The starting design was a 64-residue minibinder that laid two helices against a hydrogenase maturation protease from Chloroflexota. All complexes were modeled, so the structures and binding outcomes are predictions rather than measurements.

Target sequence: MGKIRDTEVKKSPRTLILGIGNPILRDDRVGHLLVQILRSRFSGPGIEFQETSKAGLNLAELLAGFDSAIVIDAIQNGGIPGEVYCLKPRAFSSQKANQSDQHRTGLLQALELGKSLGWPMPEDVTIVAIEAEDATSFGEDLTPAVEKAIPVALDKILHLLESRQEQPDETPVKKTRTKQSVAMKSVDFRR

Starting design: HYKILLYLINSVIYDLNDIKDIIEEMKKEGDLSPVMREAIRKELKENIKEAIKTIKAIIKVLKQ

This is the structural model for those sequences.
């Protein structure tokens, strides 16, 4: 007989789309901007949008109670500025601490902290990471390379949202039509 | 207890490092606009408040 847990027996899963970063440090604002764009153009049952510059305990509190999370964050990992990755929290190569690695280390630590405190933490967390060019200078303007990454990042986030609408046990058939074509028509970066 | 305490301590360290990085960048910048100075103050205050909250959580765990 299968187990039924109160934290797992929800008819509509709750997903947090979370933009992490410091909005006064140029490219480190990109997660906040993407959340702002998504909030204005997209909604769905059980989908919530938040922006934060918090880490540790306070980040754990934000994540608690969601079944899944899509975390948008800028990275400085020596890659090509503006590249967009979809990563799992433990897939971070954090052997060498970069300046932006603090956010990703903080996310993993926040998830583990919440679990250690007995909080209902999301089991399905994906990081949409954008390689930053400048995330240390004061300013609200993105660098051109990161600005050009916005459409790619939006597309990846929308794909993740569509794949998370599937019920694991009640819909073994994977024939769900994606909404990406509709969402892509609504995305307009040039105005 | 020790695992939770280490996670909480690391959370304080992250908040303090953010404060340090902001202050170091302020030393490098010449003139900051009044709007940017206020935004920086808000970020510093938020990081300090988060660190204090986490320190209080450490104290609570130690009392158990």
């Amino acid at each position: 007989m299968g187990k039924i847990r109160d934290t797992e027996v929800k008819k509509s899963p709750r997903t947090l789309i979370l933009g992490i970063g410091n909005p006064i440090l140029r490219d480190d604002r990109v997660g906040h901007l993407l959340v702002q764009i998504l909030r204005s153009r997209f909604s769905g049952p059980g989908i919530e949008f938040q922006e934060t510059s918090k880490a540790g305990l306070n980040l754990a509190e934000l994540l608690a109670g969601f079944d899944s999370a899509i975390v948008i964050d800028a990275i400085q990992n020596g890659g090509i500025p503006g590249e967009v990755y979809c990563l799992k929290p433990r897939a971070f190569s954090s052997q060498k601490a970069n300046q932006s690695d603090q956010h990703r280390t903080g996310l993993l630590q926040a998830l583990e902290l919440g679990k250690s405190l007995g909080w209902p933490m999301p089991e399905d967390v994906t990081i949409v990471a954008i390689e930053a060019e400048d995330a240390t200078s004061f300013g609200e303007d993105l660098t051109p390379a990161v600005e050009k990454a916005i459409p790619v990042a939006l597309d990846k986030i929308l794909h993740l949202l569509e794949s998370r609408q599937e019920q694991p046990d009640e819909t073994p058939v994977k024939k769900t039509r994606t909404k990406q074509s509709v969402a892509m028509k609504s995305v307009d970066f040039r105005r | 207890h020790y695992k939770i305490l280490l996670y909480l301590i690391n959370s304080v360290i992250y908040d303090l490092n953010d404060i340090k990085d902001i202050i170091e960048e302020m030393k490098k910048e010449g003139d900051l606009s009044p709007v940017m100075r206020e935004a920086i103050r808000k970020e510093l205050k938020e990081n300090i408040k988060e660190a204090i909250k986490t320190i209080k959580a450490i104290i609570k765990v130690l009392k158990q």

The binder's first helix began beside target Leu113, Ser116 and Leu117. Its far end, the connecting loop and the start of the second helix surrounded target Phe138. The second helix continued past target Ile24, Lys54, Asn58 and Glu61. Each design was compared with the parent sequence, the best found up to that point.

## Positions 8 and 50

The design p.Leu8Phe/p.Glu50Asp was a poorer predicted binder. In the first helix, Phe8 touched target Leu117 instead of Leu113. In the second, the shorter Asp50 formed a salt bridge with target Lys54 but lost the hydrogen bond to Asn58. Either change could have been responsible, and neither was kept.

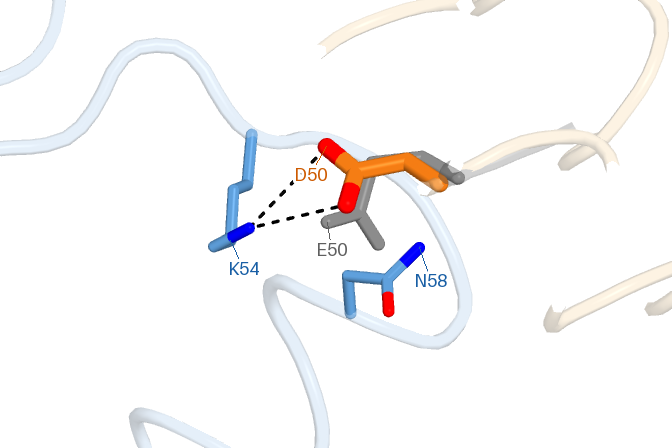
The p.Glu50Asp replacement beside target Lys54 and Asn58, with the old side chain gray, the new orange and target residues blue. In every panel, a dashed line is a polar contact in that particular model; only those that persist from model to model count as bonds in the text.

## Positions 47 and 50

The calculation favored p.Asn47Asp/p.Glu50Trp, which became the parent sequence. Binder position 47, previously without a steady partner, gained a salt bridge to target Lys54. Trp50 gave up a hydrogen bond to target Asn58 but spread across Lys54, Leu57, Asn58 and Glu61. Charge pairing and broader packing plausibly both contributed.

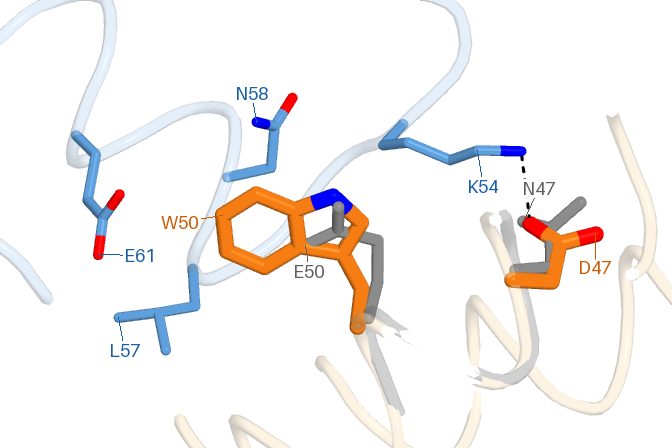
The p.Asn47Asp/p.Glu50Trp replacements with target Lys54, Leu57, Asn58 and Glu61.

## Positions 7 and 29

Combining p.Tyr7Trp/p.Glu29Arg was predicted to destabilize the complex greatly, and the pair was discarded. The larger ring at binder position 7 retained target Glu112 and Leu113 but lost Gln109, as did the hydrogen bond from binder Asn10. Arg29 still touched target Phe138, though with reversed charge.

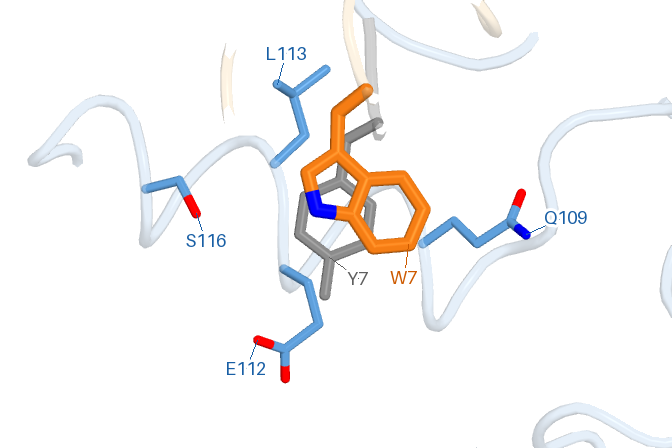
The p.Tyr7Trp replacement near target Gln109, Glu112, Leu113 and Ser116.

## Positions 46 and 53

With p.Glu46Asp/p.Lys53Arg, predicted binding was essentially unchanged, and the parent sequence stood. Both second-helix replacements conserved charge and partner: Asp46 lay against target Lys54, and Arg53 preserved the salt bridge to target Glu61.

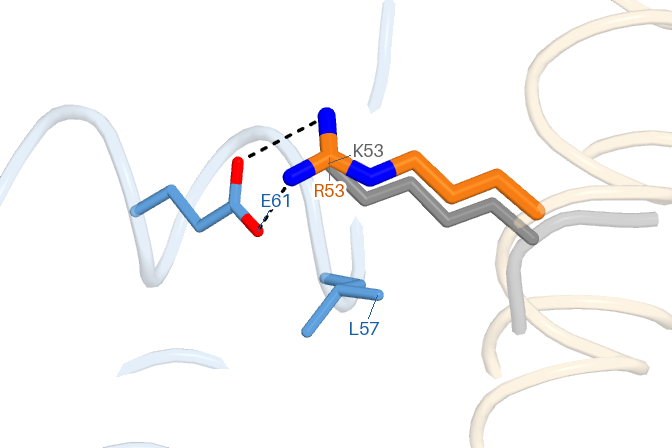
The p.Lys53Arg replacement beside target Leu57 and Glu61.

## Positions 11 and 25

The pair p.Ser11Trp/p.Glu25Thr was strongly disfavored and was dropped. Binder Ser11 had hydrogen-bonded to the backbone of target Leu57. Tryptophan exchanged that bond for one to target Gln109 and packed more widely, but binder Leu8 lost target Leu113, suggesting crowding. Thr25 kept target Phe138 while losing Thr136 and Ser137.

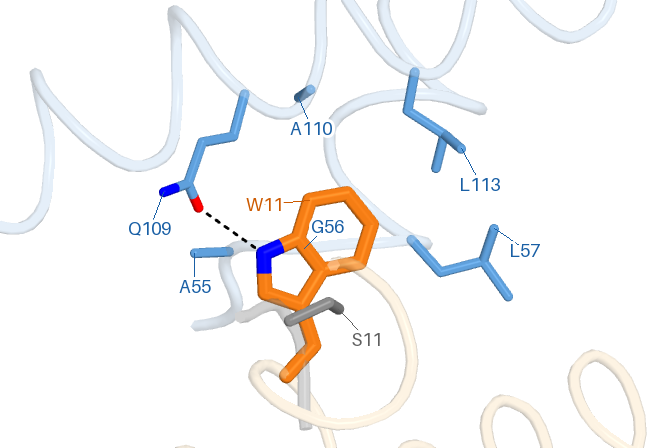
The p.Ser11Trp replacement among target Gly56, Leu57, Gln109, Ala110 and Leu113.

## Positions 4 and 14

A better predicted binder came from p.Ile4Thr/p.Tyr14Leu, and both first-helix replacements were carried forward. Where isoleucine had only touched target Ser116, the Thr4 hydroxyl could hydrogen-bond to it, and the residue also met Leu117. Leu14 only grazed the target, giving up tyrosine's packing against Ala55 and Gln102. The new hydrogen bond was the likelier benefit, although it was not isolated.

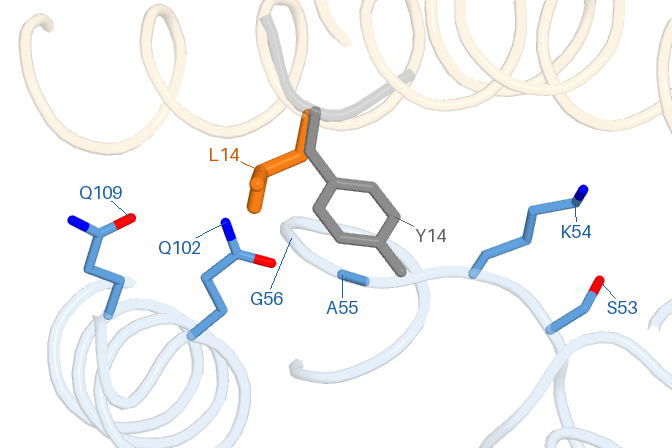
The p.Tyr14Leu replacement near target Ala55, Gly56, Gln102 and Gln109.

## Positions 32 and 46

The calculation strongly disfavored p.Leu32Ala/p.Glu46Ile, leaving the parent sequence in place. Shortening binder loop residue 32 removed its hydrophobic contact with target Phe138. Ile46 still met target Lys54, but binder Glu43 lost its salt bridge and backbone hydrogen bond to that lysine.

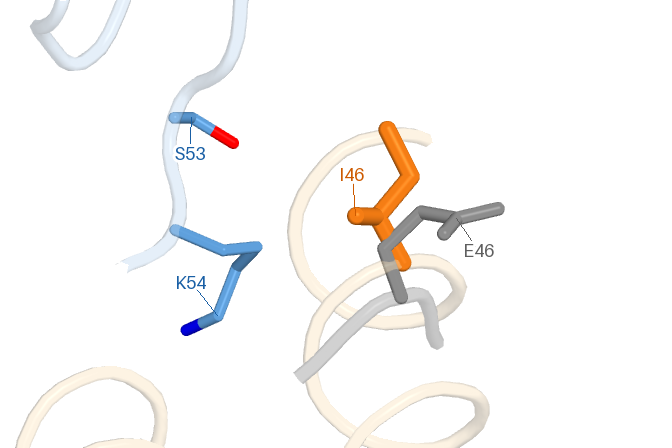
The p.Glu46Ile replacement beside target Ser53 and Lys54.

## Positions 46 and 53

The design p.Glu46Leu/p.Lys53Asp was a much poorer predicted binder and was set aside. Asp53 replaced the salt bridge to target Glu61 with a probably repulsive like charge. Leu46 rested on target Lys54, and binder Glu43 again lost its backbone hydrogen bond. That bond had also vanished harmlessly in the Asp46 design, so its loss alone seemed insufficient explanation.

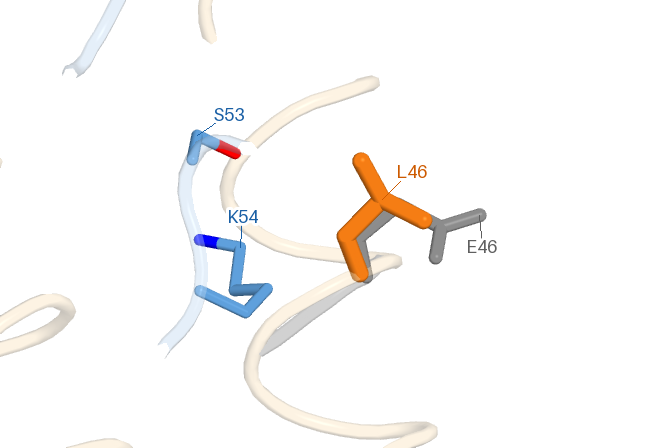
The p.Glu46Leu replacement next to target Ser53 and Lys54.

## Positions 25 and 46

Together, p.Glu25Gln/p.Glu46Gly were predicted to stabilize the complex, yielding a new parent sequence. Gln25 retained target Thr136 and Phe138 but not Ser137, and Gly46 hardly reached target Lys54. Binder Leu14 settled against target Ala55. These contacts did not readily explain the gain, though position 46 evidently needed no side chain.

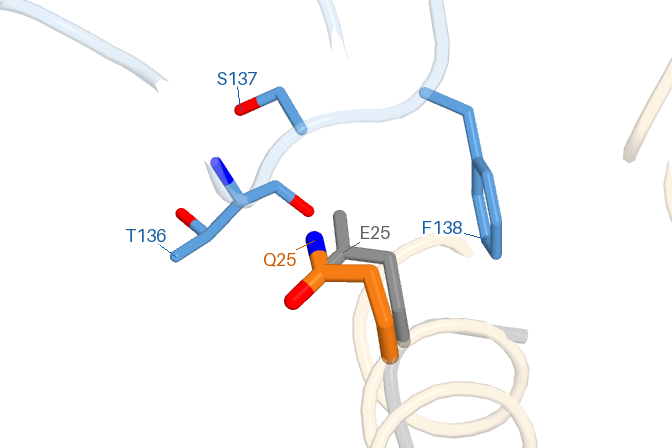
The p.Glu25Gln replacement alongside target Thr136, Ser137 and Phe138.

## Positions 7 and 14

The calculation was indifferent to p.Tyr7Leu/p.Leu14Tyr, which was not adopted. Leu7 kept target Glu112 and Leu113, trading Ser116 for Gln109, while Tyr14 touched target Gly106 instead of Ala55. An aromatic ring appeared dispensable at binder position 7.

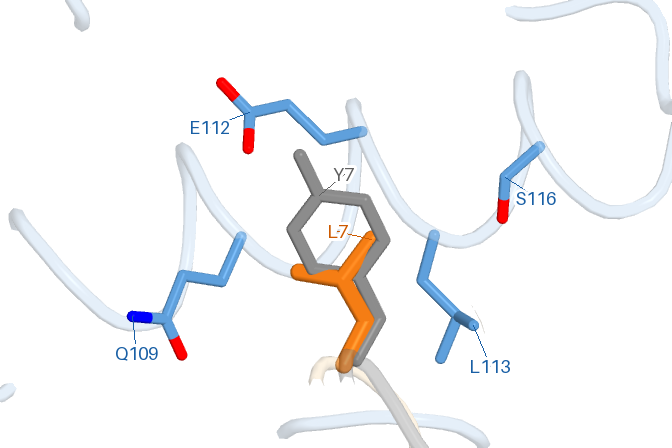
The p.Tyr7Leu replacement facing target Gln109, Glu112, Leu113 and Ser116.

## Positions 18 and 54

Introducing p.Asp18Asn/p.Thr54Ile gave a poorer predicted binder, which was not retained. Asn18 remained peripheral, brushing target Asn22 but no longer Lys54. Binder Ile54 pressed on target Leu57, which threonine had only skimmed, and binder Glu43 lost its backbone hydrogen bond. Added hydrophobic contact thus did not guarantee improvement.

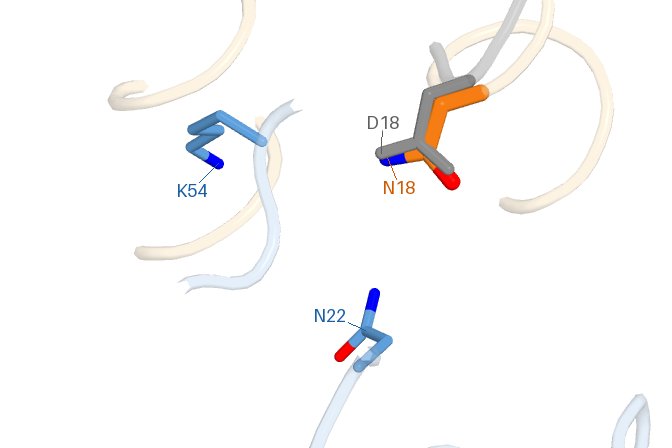
The p.Asp18Asn replacement near target Asn22 and Lys54.

## Positions 14 and 18

Predicted stability held level with p.Leu14Tyr/p.Asp18Ser, so the parent sequence remained. Tyr14 added target Gly106 to the Ala55 contact, and Ser18 had no lasting partner. The acid at binder position 18 seemed unnecessary, casting suspicion on Ile54 in the preceding design.

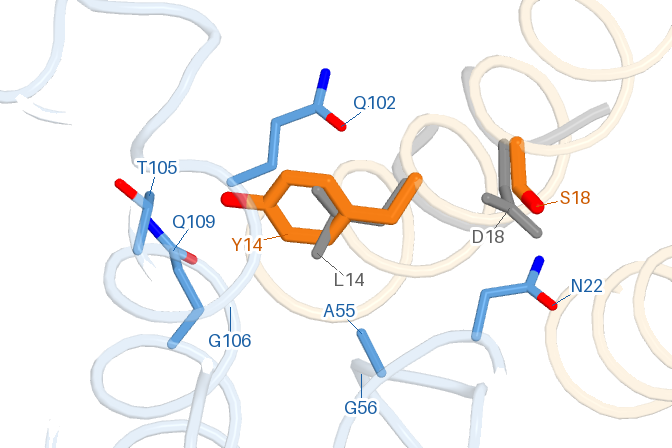
The p.Leu14Tyr/p.Asp18Ser replacements with target Asn22, Ala55 and Gly106.

## Positions 7 and 10

The pair p.Tyr7Leu/p.Asn10Phe was neither favored nor disfavored, and was not kept. Leu7 lost target Ser116 but again covered Glu112 and Leu113. Phe10 lay against target Gln109 as asparagine had, so its extra bulk found no new partner.

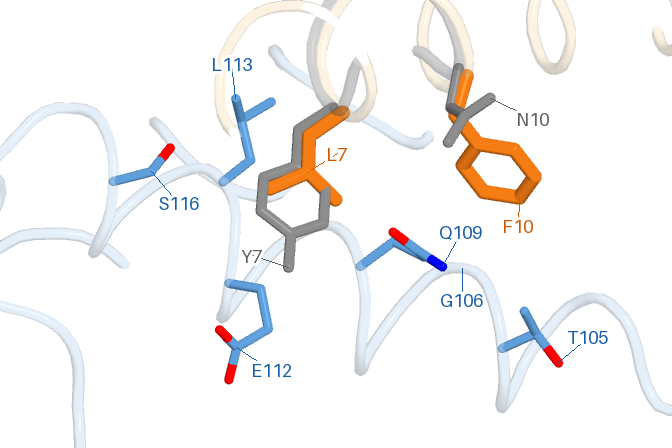
The p.Tyr7Leu/p.Asn10Phe replacements along target Gln109, Glu112 and Leu113.

## Positions 29 and 32

The replacements p.Glu29Arg/p.Leu32Phe were predicted to destabilize the complex and were discarded. Binder Glu29 had been hydrogen-bonded to the backbone of target Phe138, whereas arginine made only glancing contact. Phe32 preserved leucine's packing on that residue. Both designs containing Arg29 fared worse, suggesting that glutamate suited this site.

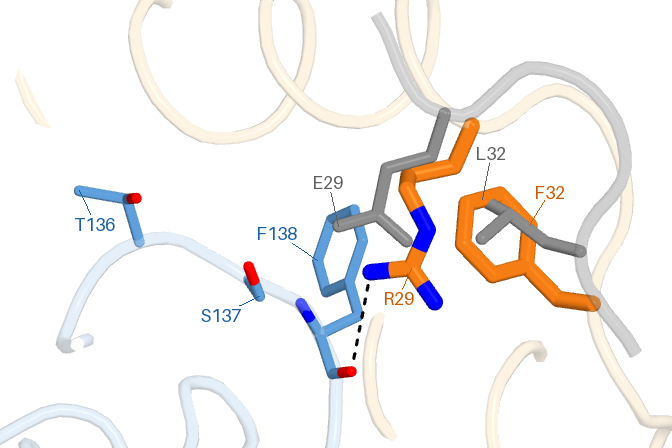
The p.Glu29Arg/p.Leu32Phe replacements around target Thr136, Ser137 and Phe138.

## Positions 36 and 54

The design p.Met36Ile/p.Thr54Ser was a comparable predicted binder and did not displace the parent sequence. Ile36 maintained methionine's hydrophobic contacts with target Ile24 and Phe138. Binder Ser54, small like threonine, stayed at the fringe of target Leu57.

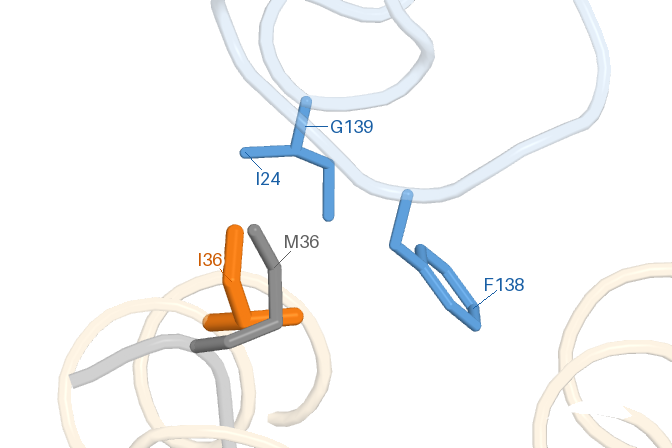
The p.Met36Ile replacement near target Ile24, Phe138 and Gly139.

## Positions 36 and 47

The calculation disfavored p.Met36Ala/p.Asp47Phe, and neither was carried forward. Ala36 was too short to reach target Ile24 or Phe138. Phe47 touched target Ser53 and Lys54 but could not form aspartate's salt bridge. Either loss might have accounted for the result.

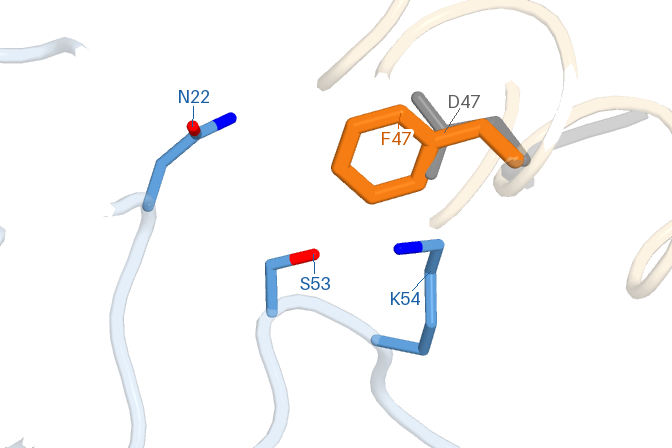
The p.Asp47Phe replacement beside target Asn22, Ser53 and Lys54.

## Positions 18 and 40

Predicted binding stayed about the same with p.Asp18Glu/p.Ile40Val, and the parent sequence was retained. The longer Glu18 hydrogen-bonded to target Asn22 without evident benefit. Val40, though smaller than isoleucine, still reached target Ile24 and Phe138.

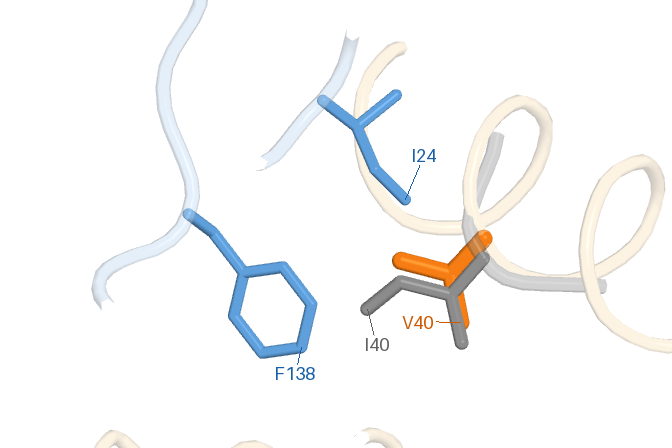
The p.Ile40Val replacement against target Ile24 and Phe138.

## Positions 10 and 22

A large destabilization was predicted for p.Asn10Leu/p.Ile22Asp, which was rejected. Leu10 still met target Gln109, but Asp22 lost isoleucine's contact with target Phe138. Binder Met26 also left that residue, and Glu29 lost its hydrogen bond. Since position 10 had tolerated phenylalanine, placing a charge in this hydrophobic cluster was the more probable cause.

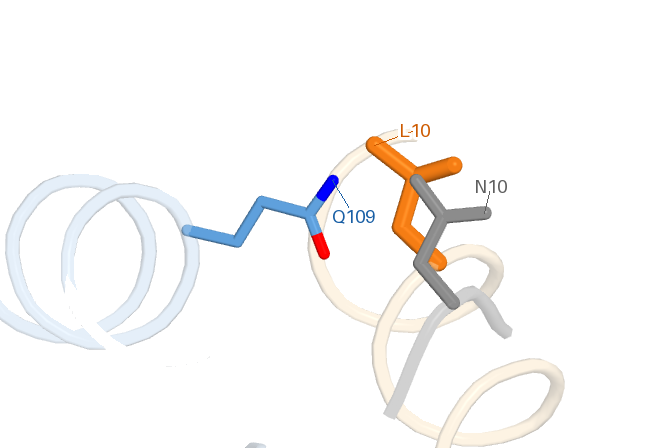
The p.Asn10Leu replacement beside target Gln109.

## The final design and the target's preferences

The best design carried p.Ile4Thr/p.Tyr14Leu/p.Glu25Gln/p.Glu46Gly/p.Asn47Asp/p.Glu50Trp. It was a far better predicted binder than the starting design, with a confidently modeled interface.

Final design: HYKTLLYLINSVILDLNDIKDIIEQMKKEGDLSPVMREAIRKELKGDIKWAIKTIKAIIKVLKQ

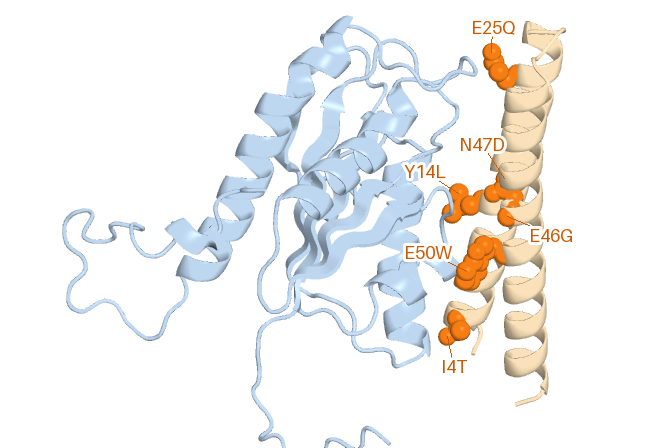
The final complex, with the target pale blue, the binder pale orange and side chains differing from the start as orange spheres.

Because replacements came in pairs, individual preferences remained inferences. The predictions favored enclosing target Phe138 and Ile24 with hydrophobic side chains at binder positions 22, 26, 32, 36 and 40, with Glu29 bonding to the target backbone. Ile36 and Val40 were tolerated. Along the second helix, they favored acids at binder positions 43 and 47 for target Lys54, a broad tryptophan at 50, and a positive residue at 53 for target Glu61. Along the first, they favored binder Thr4 bonding to target Ser116, tyrosine or leucine at 7 over target Leu113, and a small serine at 11 against the backbone of target Leu57. Binder positions 10, 14 and 18 appeared more permissive.

Disfavored designs pointed to what to avoid in the binder: alanine at 32 or 36, aspartate at 22 or 53, arginine at 29, tryptophan at 7 or 11, and bulky aliphatic residues at 46 or 54.